# Side-chain mutations in a nanobody against a Vibrio HEPN domain protein

The surface covered by this nanobody was a mostly helical patch on the pEK499-p136 HEPN domain-containing protein from Vibrio. Two stretches far apart in sequence met there, placing glutamates and small polar residues beside aromatic and aliphatic side chains. Nothing here was measured: every structure and outcome was a prediction.

Target sequence: MDSEGMEALAVSKSNVSTIVWATLCLEQKMERVLTDFFFGKFCGFDPKRHLFEKELLESSAMQFSFKKKLVQKVCVEHQGLSGKKSSKLQGALKRVMEVRNAFAHGQMTLDAKDGVVLNFYSGEHKKFRLNEKFWLNVEADFQTAEELLSEIIT

Starting nanobody: QVQLVETGGGLVQPGGSLRLSCTASGFTLSYYAMNWVRQAPGKGLEWLSSIGLMNTSTTYADSVKGRFTISRDNAKNTLYLQMNSLQPDDTAVYFCARSLGLYQYGPIDYWGQGTQVTVSS

Here is the predicted structure of the unmutated complex.
Amino acid sequence: MDSEGMEALAVSKSNVSTIVWATLCLEQKMERVLTDFFFGKFCGFDPKRHLFEKELLESSAMQFSFKKKLVQKVCVEHQGLSGKKSSKLQGALKRVMEVRNAFAHGQMTLDAKDGVVLNFYSGEHKKFRLNEKFWLNVEADFQTAEELLSEIIT
Amino acid sequence: QVQLVETGGGLVQPGGSLRLSCTASGFTLSYYAMNWVRQAPGKGLEWLSSIGLMNTSTTYADSVKGRFTISRDNAKNTLYLQMNSLQPDDTAVYFCARSLGLYQYGPIDYWGQGTQVTVSS
Repeated sequence: MDSEGMEALAVSKSNVSTIVWATLCLEQKMERVLTDFFFGKFCGFDPKRHLFEKELLESSAMQFSFKKKLVQKVCVEHQGLSGKKSSKLQGALKRVMEVRNAFAHGQMTLDAKDGVVLNFYSGEHKKFRLNEKFWLNVEADFQTAEELLSEIIT
Repeated sequence: QVQLVETGGGLVQPGGSLRLSCTASGFTLSYYAMNWVRQAPGKGLEWLSSIGLMNTSTTYADSVKGRFTISRDNAKNTLYLQMNSLQPDDTAVYFCARSLGLYQYGPIDYWGQGTQVTVSS
């Protein structure tokens, strides 16, 4: 394993925790979008809001992908983003979810031809090459999603 | 071996400008978020600015926002800090620092030696 492969591997291992944390932050922003839609942005304690947050949004039955679909309906049909921006948000959220899932279930290898590779199964065998471009694109997707969700919330 | 070397410090009059450079070696700059931090005489460290993997992923401390601009040139393995409208309380040693960056700015793992900036009549 050469020094470039070792650097790329070390960077990839360090970025796993950031992916997890950043995905949780995006999920919290989606929850904020949904809560604001149903209960308003300025709301004191409300038993219905509390029940919604605790029993639905935080439940294992309401997954990231389902929150993503609800946010699409809310922002296109009832609040705030143009169709183009809503599509962009949905694409970014989809790719963020795919990356998070790949790291949750995949195996990193160092391949002589492809460098650091994340191998995973998602209906079929897939791989990501964890190079500089991959990480740039991941950062871009997280930033796009964060910015557009923040635009809805503001 | 990771090295960060700051240049461009010196003496400047109030209201003046300086551009600091940080030349990186021993690592691939494009994988990392980069930071500028300063230490005024007798004071603690003050974080000033960070830049992520994208040139547009910048953040600033309130004390320098609008006056300082962080940028990077990955082809030259160099980080920059453009400092405008300098005042005497900007007098400090300025450090560049590396952190892991993926959308967010992580803990700093390597520091430069620092370069002195003195703002004085």

Numbering is sequential along each chain and follows no antibody scheme. Each candidate carried one binder mutation and was compared with the incumbent, the best design up to that point.

## Asparagine in place of Leu100

Leu100, in the binder's CDR3 loop, only grazed target Ser14. With asparagine there, the candidate ranked far worse, and leucine stayed. No reliable bound arrangement emerged, and so slight an original contact did not explain the size of the drop.

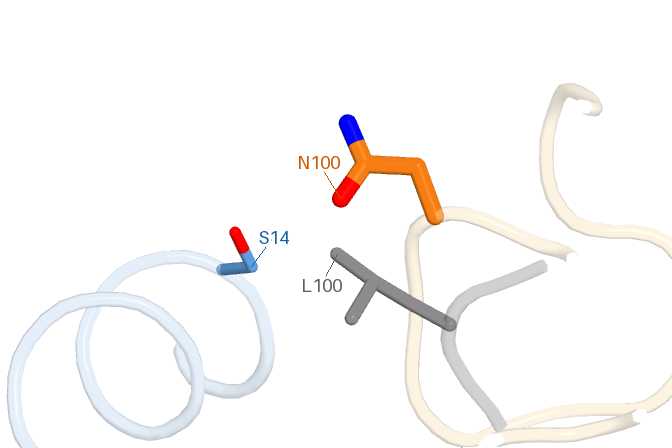
Asparagine (orange) in place of Leu100 (gray), overlaid on the earlier pose, with target Ser14 in blue. The close-ups each come from a single predicted structure, whose polar contacts are dashed; a bond that most other predictions lack is treated as absent in the text.

## Serine in place of Met54

In CDR2, Met54 rested against target Ala140 and Gln143 and made a backbone hydrogen bond to Glu139. Serine ranked better and was carried forward. It only brushed target Leu136 and Glu139, so the benefit may have come from removing a long, flexible side chain that fitted awkwardly.

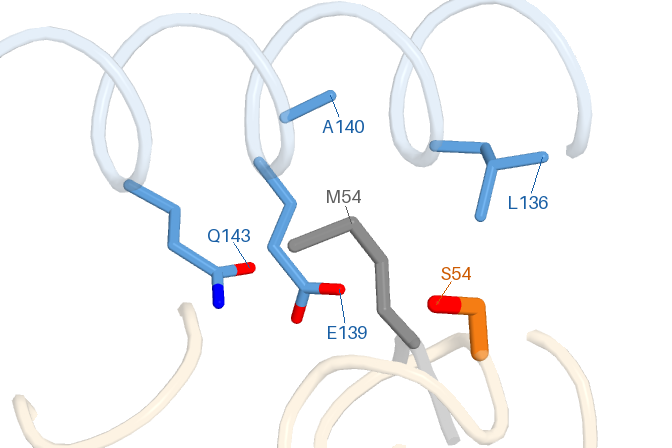
Serine in place of Met54, with target Leu136, Glu139, Ala140 and Gln143.

## Tyrosine in place of Leu102

Leu102 of CDR3 lay against target Asn15, Thr18 and Trp135, with a backbone hydrogen bond to Thr18. Tyrosine left the ranking about level and was not kept. The backbone bond moved to Asn15, and the ring also reached target Ile19, Val138, Glu139 and Phe142. The cost of accommodating a rigid ring perhaps offset that wider coverage.

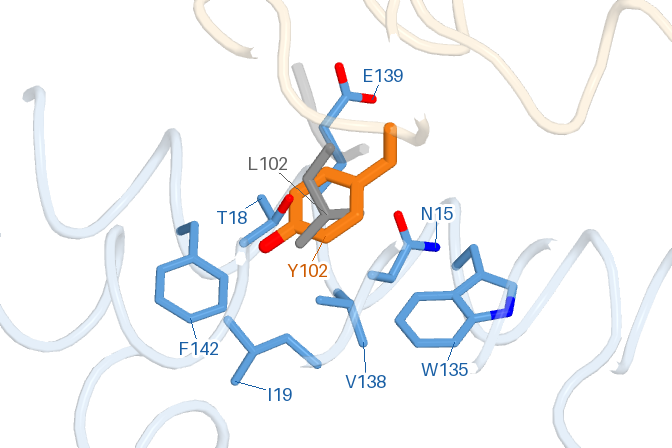
Tyrosine in place of Leu102, with target residues including Asn15, Thr18, Trp135 and Phe142.

## Aspartate in place of Leu53

The CDR2 residue Leu53 nestled against target Trp135, Leu136 and Glu139 and formed a backbone hydrogen bond to that glutamate. The aspartate candidate ranked far worse and was dropped. It gave no dependable pose, plausibly because it removed hydrophobic contact while bringing a negative charge close to Glu139.

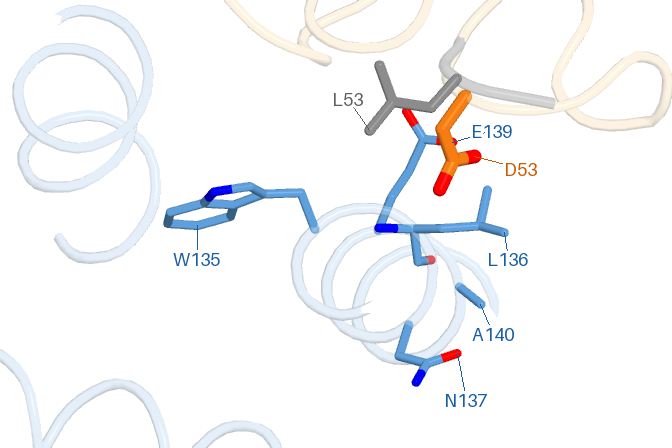
Aspartate in place of Leu53, overlaid on the earlier pose, with target residues including Trp135, Leu136 and Glu139.

## Threonine in place of Leu53

Threonine was next substituted for the same leucine, beside target Trp135, Leu136 and Glu139. It too ranked far worse, leaving the incumbent unchanged. Again the complex could not be placed with confidence. Since threonine is neutral, repulsion could not explain both results, and losing leucine's nonpolar reach was the likelier common cause.

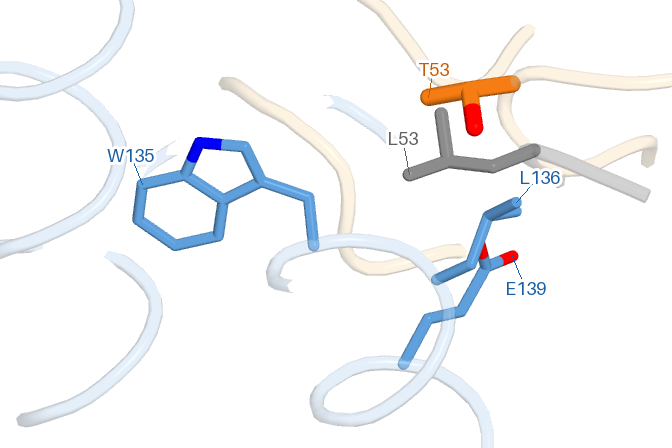
Threonine in place of Leu53, with target Trp135, Leu136 and Glu139.

## Serine in place of Thr56

Thr56 in CDR2 made only glancing contact with target Gln143. The serine candidate ranked about the same, so threonine remained. Serine formed a backbone hydrogen bond to Gln143, and the tie suggested that threonine's extra methyl group mattered little.

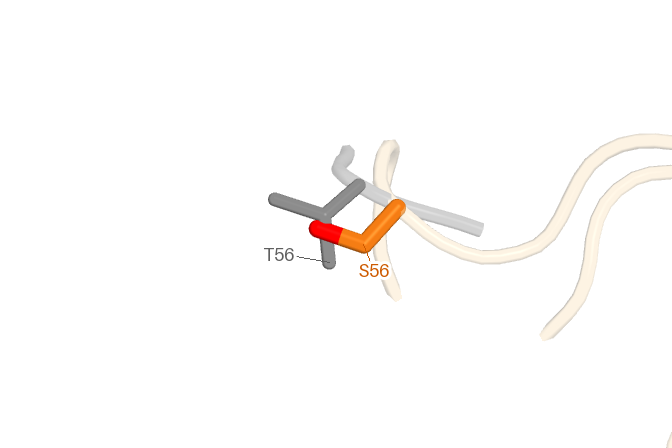
Serine in place of Thr56, with no target residue near enough to show.

## Asparagine in place of Ser30

Ser30 in CDR1 was hydrogen-bonded to target Glu132. Changing it to asparagine made no real difference to the ranking, and serine was retained. Asparagine preserved the bond and also leaned against the glutamate. Both side chains can donate a hydrogen bond to a carboxylate, which probably made them interchangeable.

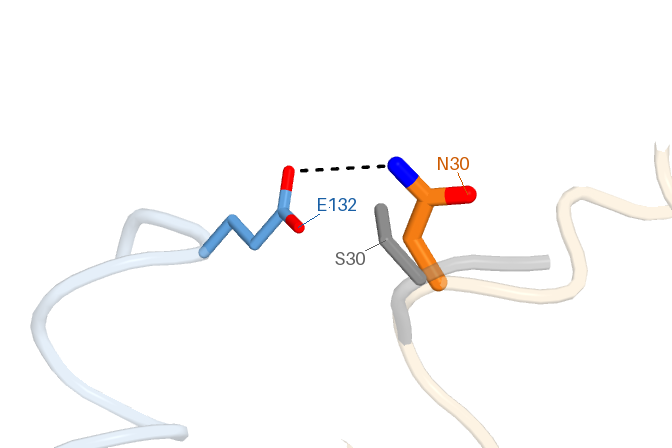
Asparagine in place of Ser30, with target Glu132.

## Tyrosine in place of Gln104

Gln104 of CDR3 had no persistent target contact in the incumbent. Tyrosine ranked roughly level and was not adopted. The ring found no lasting partner either, so its added surface apparently went unused.

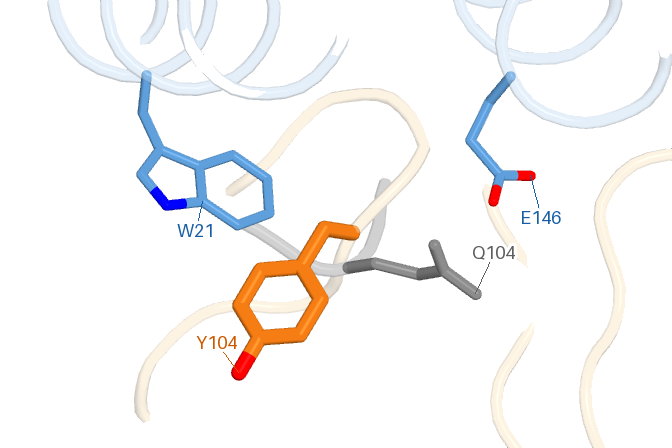
Tyrosine in place of Gln104, with target Trp21 and Glu146.

## Phenylalanine in place of Tyr103

This mutation removed the hydroxyl from a CDR3 tyrosine that only skimmed target Glu139. The ranking hardly moved, and tyrosine stayed. Phenylalanine settled against target Thr18, Ala22, Glu139 and Phe142, but binder Ser57 lost its hydrogen bond to Glu139. The gain and loss may have cancelled.

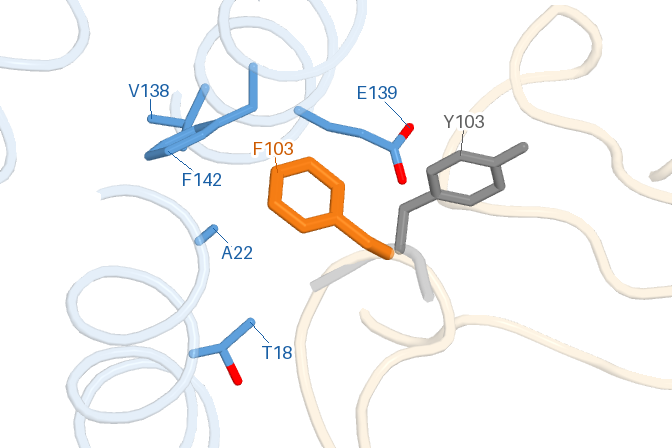
Phenylalanine in place of Tyr103, with target Thr18, Ala22, Val138, Glu139 and Phe142.

## Lysine in place of Phe27

Phe27 in CDR1 had marginal contact with target Glu7. Lysine ranked worse and was set aside. It formed a salt bridge to Glu7, and binder Tyr32 gained a hydrogen bond there. However, binder Thr28 lost its hydrogen bonds to Glu7, and Leu102 lost its backbone bond to target Thr18. The phenyl ring may have supported the loop's shape in a way that a new charge pair could not replace.

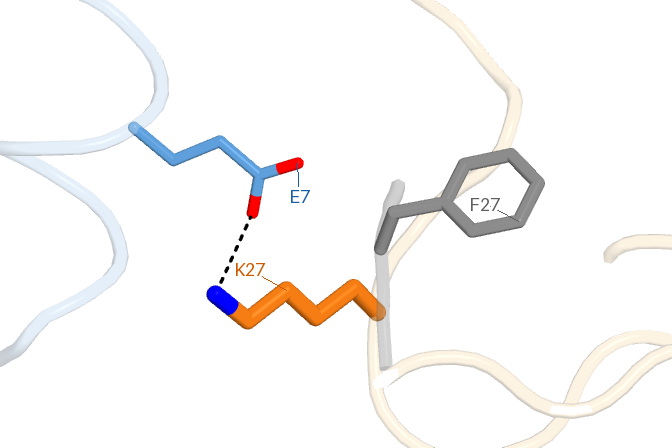
Lysine in place of Phe27, with target Glu7.

## Threonine in place of Tyr105

Tyr105 in CDR3 did not consistently touch the target. With threonine, the candidate ranked on a par with the incumbent, which stood. Threonine likewise made no stable contact, and although binder Leu102 lost its backbone bond to target Thr18, the large ring seemed dispensable.

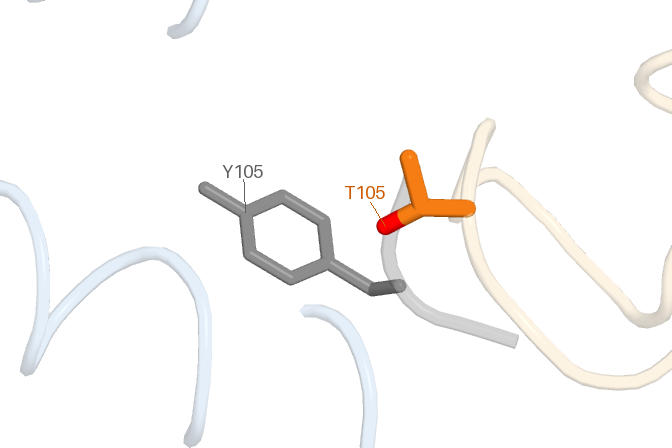
Threonine in place of Tyr105, with the old binder overlaid on the new pose and no target residue close enough to show.

## Methionine in place of Leu102

Leu102 still contacted target Asn15, Thr18 and Trp135, including the backbone bond to Thr18. The methionine candidate ranked better and became the incumbent. Met102 kept those partners, added target Glu139 and shifted the backbone bond to Asn15.

Elsewhere in the binder, Ser30 pressed against target Glu132, Tyr32 gained a hydrogen bond to target Glu7, and Ser54 gained a backbone bond to target Glu139, while Ser57 lost its bonds to target Glu139 and Gln143. Tyrosine had also bonded to Asn15 without benefit, so methionine's advantage more likely lay in a flexible, unbranched chain that let the other loops settle.

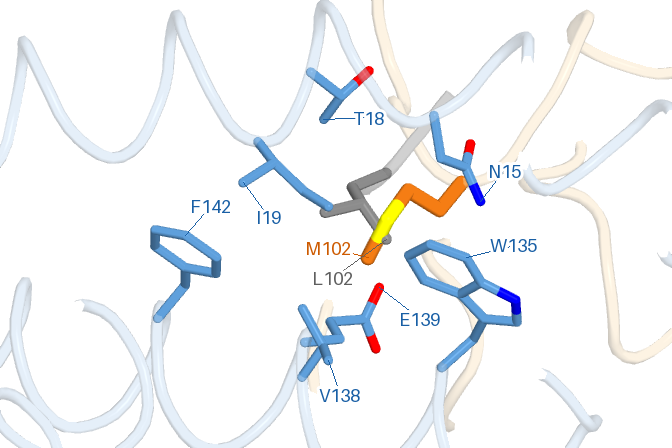
Methionine in place of Leu102, with target residues including Asn15, Thr18, Trp135 and Glu139.

## Valine in place of Ser30

Ser30 now both touched and hydrogen-bonded to target Glu132. Valine ranked far worse and was discarded. It still touched the glutamate but could not make the bond. Binder Tyr32 and Leu53 also lost hydrogen bonds, and new contacts from Ser57 and Met102 did not compensate. Taken with the tolerated asparagine, this suggested that Glu132 needed a donor at this position.

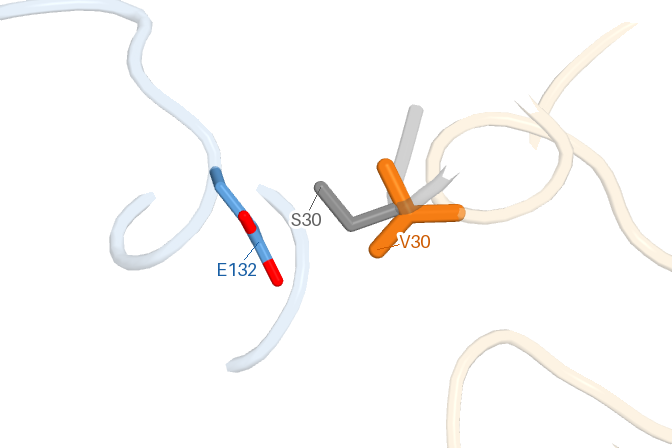
Valine in place of Ser30, with target Glu132.

## Asparagine in place of Leu100, alongside Ser54 and Met102

In the incumbent carrying Ser54 and Met102, Leu100 still only grazed target Ser14. This time asparagine ranked better, and it was kept. Asn100 made a backbone hydrogen bond to Ser14, and binder Tyr32 added close contact with target Glu7.

The same mutation had ranked far worse in the starting nanobody. Nearby Met102 may have repositioned CDR3 to suit it, but the two backgrounds also differed at position 54, so neither mutation alone could be credited with the reversal.

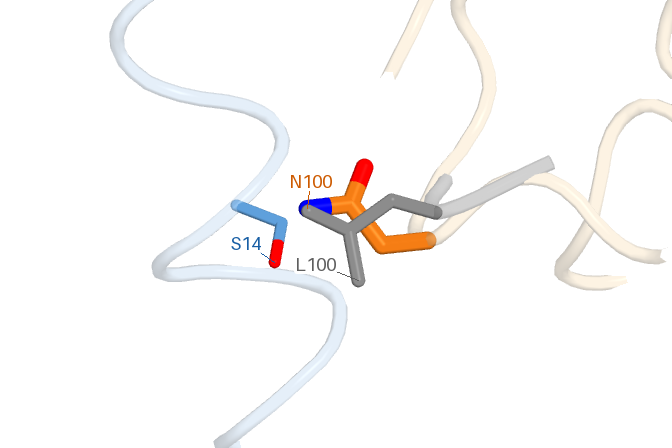
Asparagine in place of Leu100, with target Ser14.

## Phenylalanine in place of Tyr103, alongside Ser54, Asn100 and Met102

Tyr103 now rested on target Thr18. Here phenylalanine ranked worse, so tyrosine was retained. The new ring contacted target Thr18, Ile19, Ala22 and Phe142, and binder Ser57 regained its bond to target Glu139. Against that, binder Leu53 and Ser54 lost their backbone bonds to Glu139, and Tyr32 lost its bond to target Glu7. Seating the ring more closely may have pulled the other loops out of position.

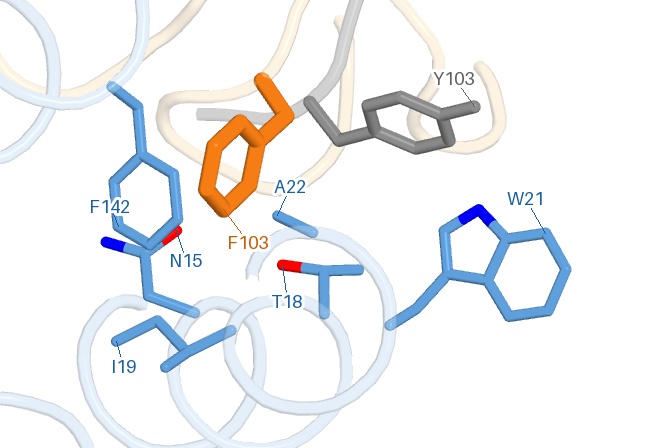
Phenylalanine in place of Tyr103, with target residues including Thr18, Ile19, Ala22 and Phe142.

## The best design and what the predictions favored

The best design carried serine in place of Met54, asparagine in place of Leu100 and methionine in place of Leu102. It ranked far better than the start, and its interface was predicted with confidence.

Final nanobody: QVQLVETGGGLVQPGGSLRLSCTASGFTLSYYAMNWVRQAPGKGLEWLSSIGLSNTSTTYADSVKGRFTISRDNAKNTLYLQMNSLQPDDTAVYFCARSNGMYQYGPIDYWGQGTQVTVSS

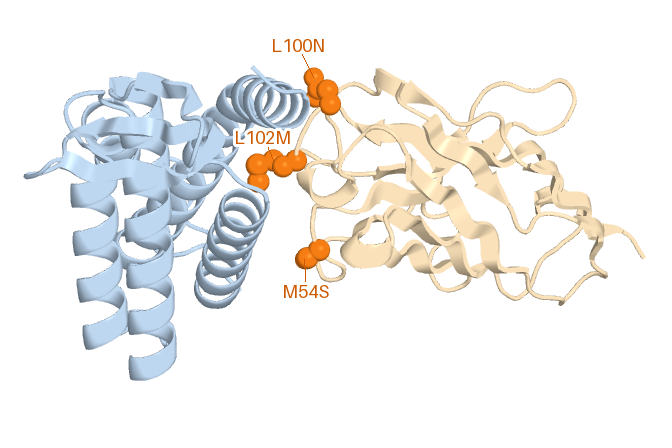
The final complex, with the target pale blue, the binder pale orange and the side chains that differ from the start as orange spheres.

The predictions favored a binder that offered hydrogen bonds to the target's glutamates while covering the nonpolar surface around its Trp135. In CDR1, Thr28 and Tyr32 bonded to target Glu7, Tyr31 spread across target Val11, Glu132 and Trp135, and position 30 called for a donor such as serine or asparagine. In CDR2, the preference was for hydrophobic leucine at 53 and small serine at 54, both making backbone bonds to target Glu139, with Thr56 bonded to target Gln143. In CDR3, flexible methionine at 102 spanned both target stretches, while asparagine at 100 helped only in the background containing Ser54 and Met102. Positions 56, 104 and 105 tolerated the substitutions tried.

The changes to avoid, by these predictions, were a short polar or acidic residue at 53, a nonpolar one at 30 and lysine at 27. Extra aromatic contact at 102 or 103 brought no advantage, and at 103 it came at the expense of hydrogen bonds elsewhere.